A threonine, set between a proline and a lysine in a surface loop, lay at the center of this site on an EfeO-type cupredoxin-like domain-containing protein from Solirubrobacterales. The binder was a 118-residue nanobody. Every structure and effect described here was computed, and none was confirmed by experiment.

The target sequence was: MRKLASLLAVAAVGVFAADASSASRTISLKDDFFSPKSASVARNTTVTFRFAGRKAHNVVVTKGPVKFRSPTKASGTYRRKMTRKGTYTLVCTLHPGMNGKLTVR

The nanobody began as: QVQLVESGGGLVQAGGSLRLSCVVSGSISSTNTMGWYRQAPGKQRELVAAILPRGKLYYVDSVKGRFTISKDNAKKTVYLQMNSLKPEDTADYFCNLESLGRPVYPVWGQGTQVTVSS

Modelled complex:
Amino acid sequence: MRKLASLLAVAAVGVFAADASSASRTISLKDDFFSPKSASVARNTTVTFRFAGRKAHNVVVTKGPVKFRSPTKASGTYRRKMTRKGTYTLVCTLHPGMNGKLTVR
Amino acid sequence: QVQLVESGGGLVQAGGSLRLSCVVSGSISSTNTMGWYRQAPGKQRELVAAILPRGKLYYVDSVKGRFTISKDNAKKTVYLQMNSLKPEDTADYFCNLESLGRPVYPVWGQGTQVTVSS
């Protein structure tokens, strides 16, 4: 019988997945677009929205499990811990057509 | 509840000046963001100037050096001084307050028309 040596490696590598799931994710608001336009994160990831352009922007969830809206900002960041799985449609209400997508798995 | 009433719009020749006022009724906090937006015919409403938290001022590039936003806390009034006006500044001007809360949401006035003739 093979001793299923395939099981020993699984036990040793369980740690690196946890590090990836705990990292913050940055989404930049530039003039006039989200960068990246689409992002996917694990549940409980803290997403940092960075205001990286010259114009003022906001980030508003128009469709998704949780609706939120940042203050209007021209610089700095807005952070949100994403605790609910699903797909979030992001817009800047100051600039029509400035849209993004965030998927929380 | 908060209400905003704009005034000071009108007709002015290019190169002229106008001062818009926005009187706030109700309770406001120094942490509210207040600003002026404008909307020209056939265009979307755009931010012009804002007083951000801690009194930081923001202007869009097209009005920098020409427009000044300020407030008088005793009068609960936000002003937009508009100098060196251009025909391109013709628009309805709207006062805005970002209400505190979760989520933050905008409160709007009814607007005041500014028309700049050449």

With each chain numbered sequentially, that threonine was T72. The binder's E98, in CDR3, packed against it and hydrogen-bonded to its side chain and backbone. Also in CDR3, P106 rested on target R69. In CDR2, Y58 lay against target K55 and A56, hydrogen-bonding to the A56 backbone, while framework residues Q44 and L47 met target P96 and L94, respectively. Each mutant was compared with the parent sequence, meaning the best design so far.

The first mutant combined Y58D, E98Q and P106T, and was expected to reduce affinity. It could not be placed reliably on the target. Aspartate lacks tyrosine's broad ring and glutamine lacks glutamate's charge, but with three contacting residues altered, the cause stayed open.

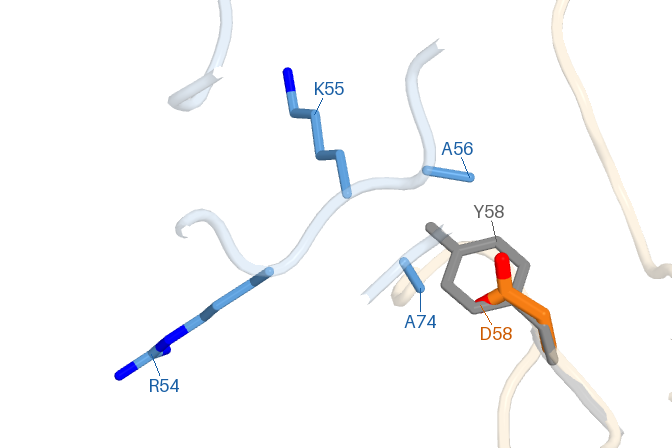
Binder Y58D near target K55 and A56, overlaid on the parent's pose, with the old side chain gray, the new one orange and target residues blue. Dashes in these pictures mark polar contacts in a single prediction; the description keeps to bonds found in a majority of the models.

E98V, P103Q and V104Q, all in CDR3, were inferior by the score, again leaving the pose uncertain. Positions 103 and 104 had only grazed target R69, so the likelier problem was valine, whose side chain cannot make the hydrogen bonds E98 had offered T72.

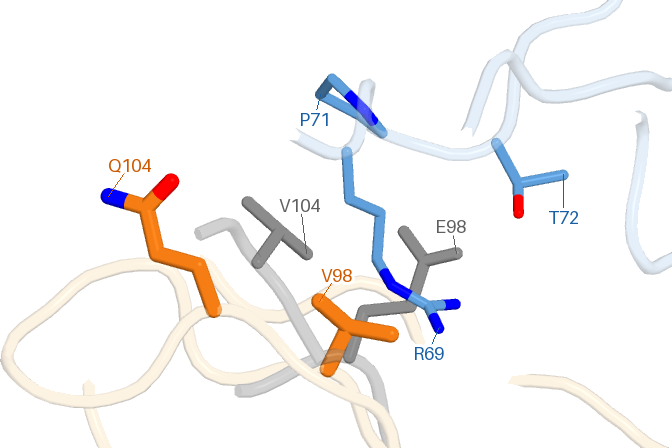
Binder E98V and V104Q near target R69, P71 and T72, overlaid on the parent's pose.

Two CDR2 swaps, L52F and G55D, were expected to enhance affinity. Leucine had just brushed target T72, whereas phenylalanine spread across T72, K73 and A74, plausibly because its flat ring covered more of the loop. Binder position 55 made no lasting contact either way. The binder's L100 also settled onto target P71, and V104 onto R69. This became the parent sequence.

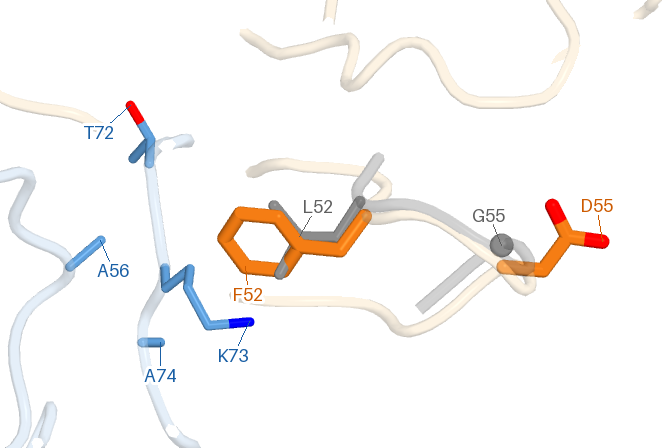
Binder L52F and G55D with target T72, K73 and A74.

With F52I and V104G, a much weaker binder was expected. No dependable pose emerged. Isoleucine lacked the ring that had covered target T72 through A74, and glycine left no side chain to lean on R69 and P71.

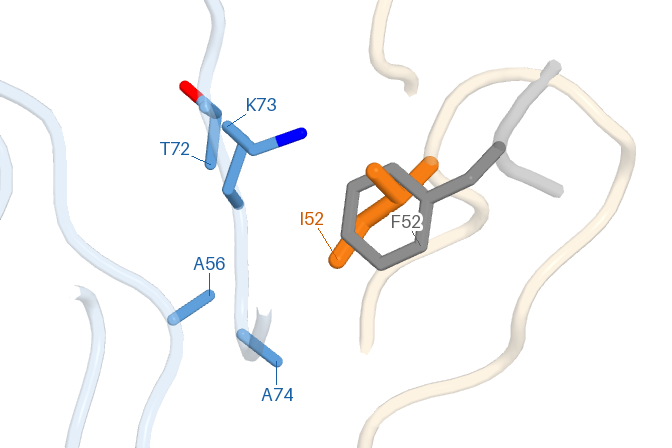
Binder F52I with target T72, K73 and A74.

F52Q, Y58D and L100M proved far inferior by the score, and the binding arrangement was unresolved. Both of these CDR2 rings had become polar side chains, which probably removed much of the packing around target A56 and A74. Methionine's effect at P71 could not be separated out.

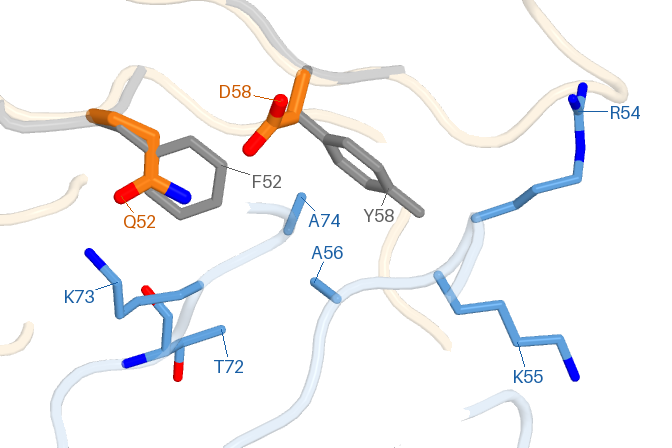
Binder F52Q and Y58D near target A56, T72 and A74, overlaid on the parent's pose.

Next came N32D in CDR1 with V104L and P106I, expected to make a stronger binder. The partners were unchanged: L104 lay on target R69 and P71, I106 lay on R69, and position 32 held no contact. Larger aliphatic groups may have fitted better against the proline ring and the arginine's hydrocarbon stem. All three were carried forward.

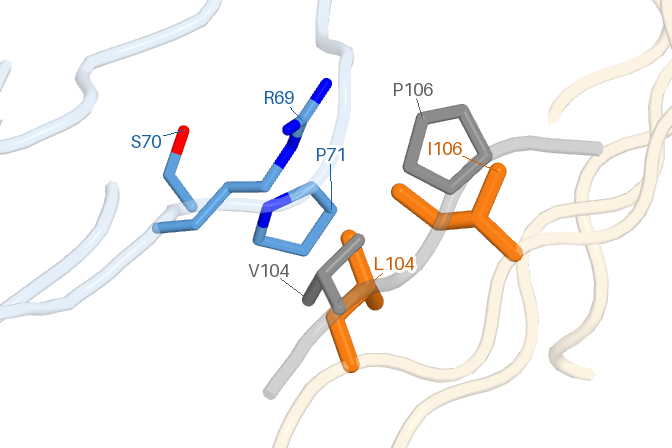
Binder V104L and P106I with target R69, S70 and P71.

R54G in CDR2, with L100V and R102D in CDR3, was superior by the score. The binder's R102 had sat near target R80, positive against positive, and aspartate turned that pairing into a salt bridge. This probably outweighed losing both position 100's packing on P71 and a hydrogen bond from binder K56 to target S75. Binder position 54 had no regular partner before or after. The parent sequence took on all three swaps.

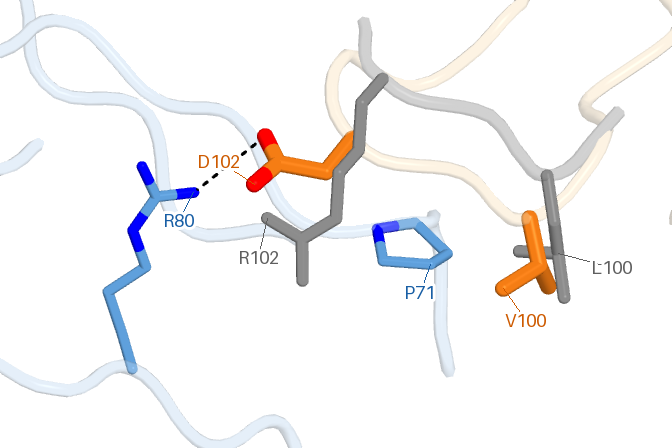
Binder R102D and L100V with target P71 and R80.

F52L with Y58H was expected to reduce affinity sharply, and yielded no trustworthy pose. Histidine is smaller and more polar than tyrosine, so it may have covered target K55, A56 and A74 poorly just as the neighboring phenylalanine was lost.

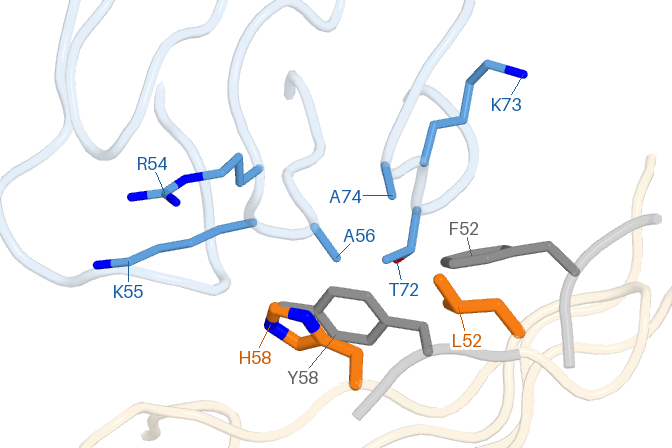
Binder Y58H and F52L with target K55, A56, T72 and A74.

Y58V, D102Y and L104D were expected to give a far weaker binder. The pose was again in doubt. Together they removed the ring at target A56, withdrew the acid from R80 and put a charge where leucine had met P71, and any of these could have mattered.

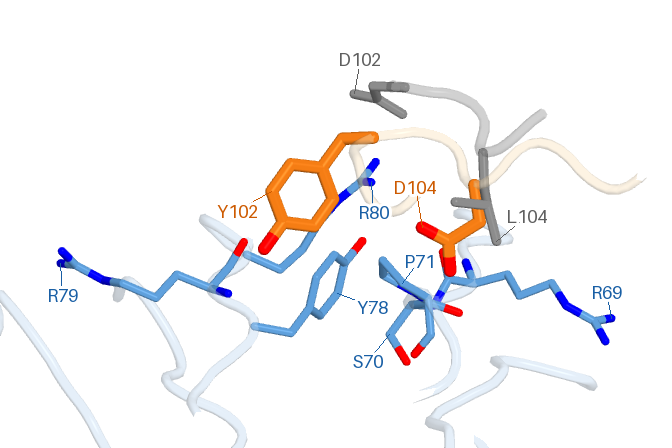
Binder L104D and D102Y near target R69, P71 and R80, overlaid on the parent's pose.

The mutant carrying T33I in CDR1, P53S in CDR2 and I106V was inferior by the score. Valine, one carbon shorter, lost its hold on target R69. I33 newly skimmed P71 and T72, and V100 gained packing on P71, apparently without compensating. Position 53 stayed out of steady contact.

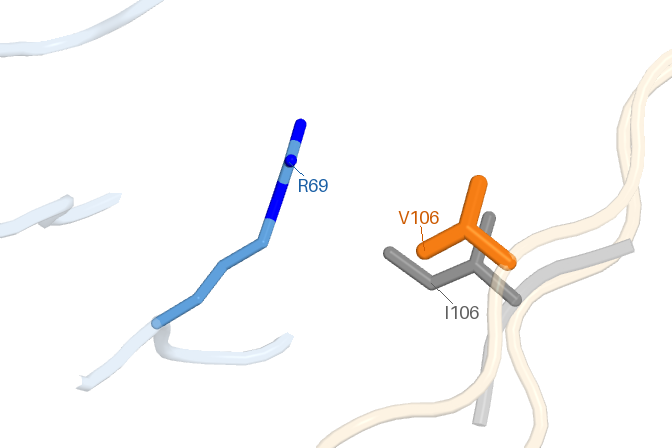
Binder I106V with target R69.

Reverting two residues, D32N and F52L, was expected to reduce affinity. Leucine still packed on target T72 and A74 but missed K73, consistent with the value of a broader ring. Position 32 had no stable partner, though losing a negative charge near so basic a site may have contributed.

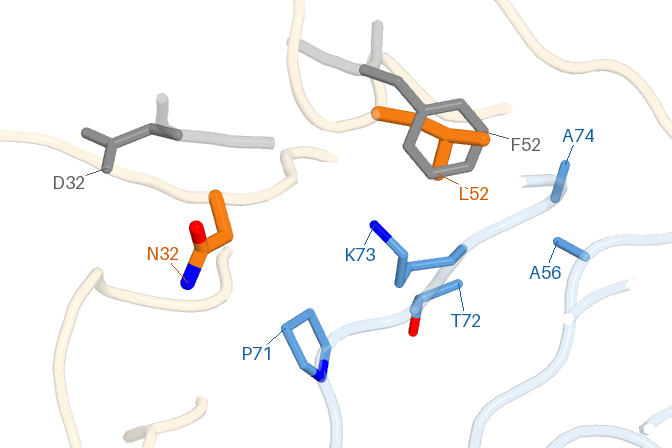
Binder F52L and D32N with target T72, K73 and A74.

For T33I, L104I and I106P, the expectation was a much weaker binder. I104 kept both target R69 and P71, but P106 hardly reached R69, and I33 made only glancing contacts. Y58 also lost its packing on target K55, and E98 its packing on T72, suggesting a wider loosening.

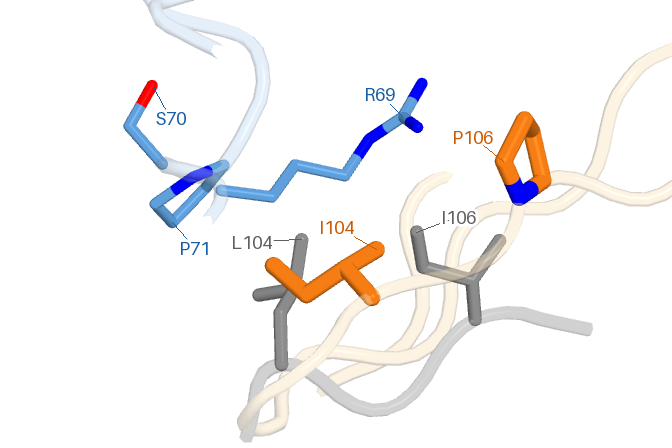
Binder L104I and I106P with target R69, S70 and P71.

D55G paired with I106V came out inferior by the score. Valine only grazed target R69, and binder position 55 remained without a partner. Either the shorter reach or the lost charge could have been responsible.

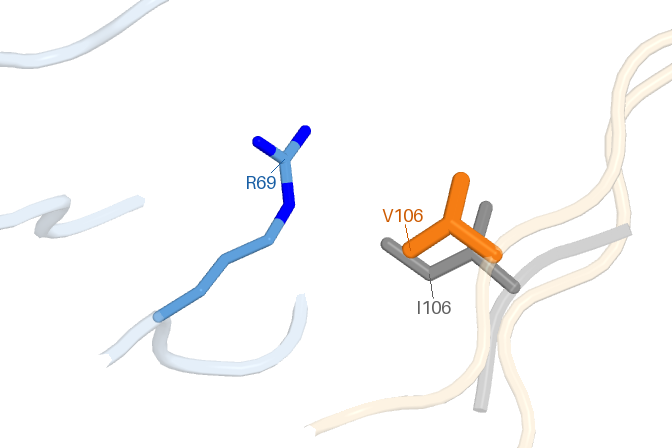
Binder I106V with target R69.

Y58E, D102G and I106L were expected to reduce affinity greatly, and no convincing pose was found. Glutamate offered no ring for target A56 and A74, and glycine could not pair with R80, so leucine's fit at R69 could not be judged.

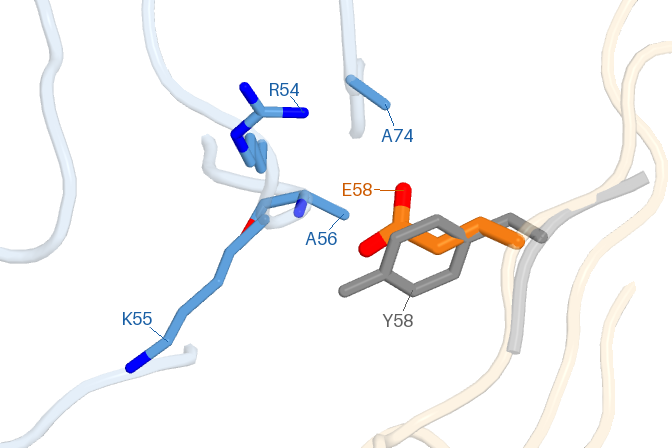
Binder Y58E near target K55, A56 and A74, overlaid on the parent's pose.

Y58F, E98P and D102N ranked far inferior by the score, with placement uncertain. The ring at 58 survived, but its hydroxyl, the glutamate bonding to target T72 and the charge facing R80 all disappeared. Proline may also have distorted CDR3.

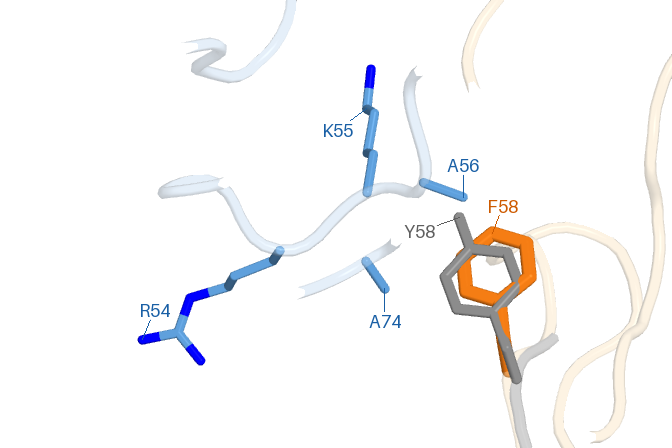
Binder Y58F near target K55, A56 and A74, overlaid on the parent's pose.

F52Y with I106V was expected to be a far weaker binder. Tyrosine hydrogen-bonded to the target's T72 backbone but gave up phenylalanine's packing, and Y58 lost its bond to A56. Since V106 still packed on R69 here, the added hydroxyl seemed the likelier cause, perhaps by shifting CDR2.

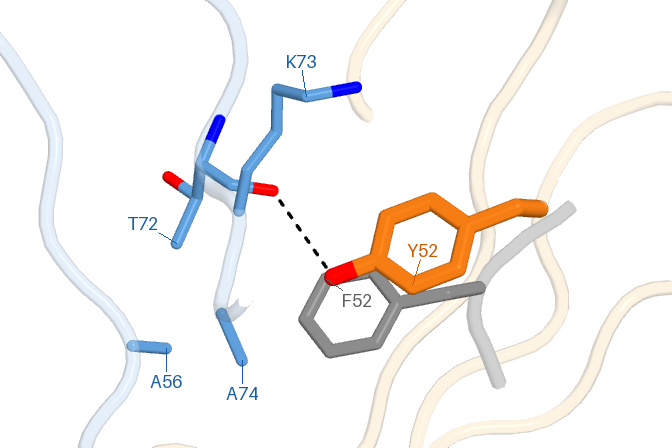
Binder F52Y with target A56, T72, K73 and A74.

The best design was therefore the seventh mutant, which had accumulated N32D, L52F, R54G, G55D, L100V, R102D, V104L and P106I. Its interface was confidently predicted, and it was expected to be a far stronger binder than the starting nanobody.

Its sequence was: QVQLVESGGGLVQAGGSLRLSCVVSGSISSTDTMGWYRQAPGKQRELVAAIFPGDKLYYVDSVKGRFTISKDNAKKTVYLQMNSLKPEDTADYFCNLESVGDPLYIVWGQGTQVTVSS

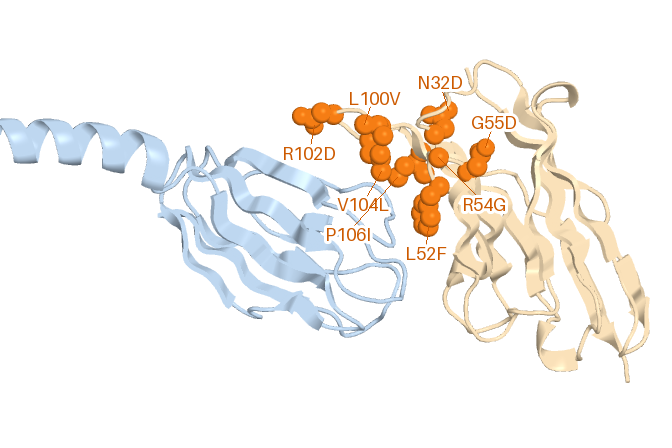
The final complex, with the target pale blue, the binder pale orange and side chains that differ from the start as orange spheres.

What did this target want? The predictions favored two aromatic residues in CDR2: phenylalanine at 52 across target T72, K73 and A74, and tyrosine at 58 against K55, A56 and A74, with its backbone hydrogen bond to A56. In CDR3 they favored glutamate at 98 for T72, aspartate at 102 for R80, and sizable aliphatic side chains, L104 over R69 and P71 and I106 over R69. Framework Q44 and L47 kept their places on target P96 and L94, but were never varied.

The predictions argued against a positive charge facing target R80, replacing Y58 or E98, shortening 106, and either removing the ring at 52 or adding a hydroxyl to it. Because every mutant carried several swaps, these preferences remained inferences from combinations.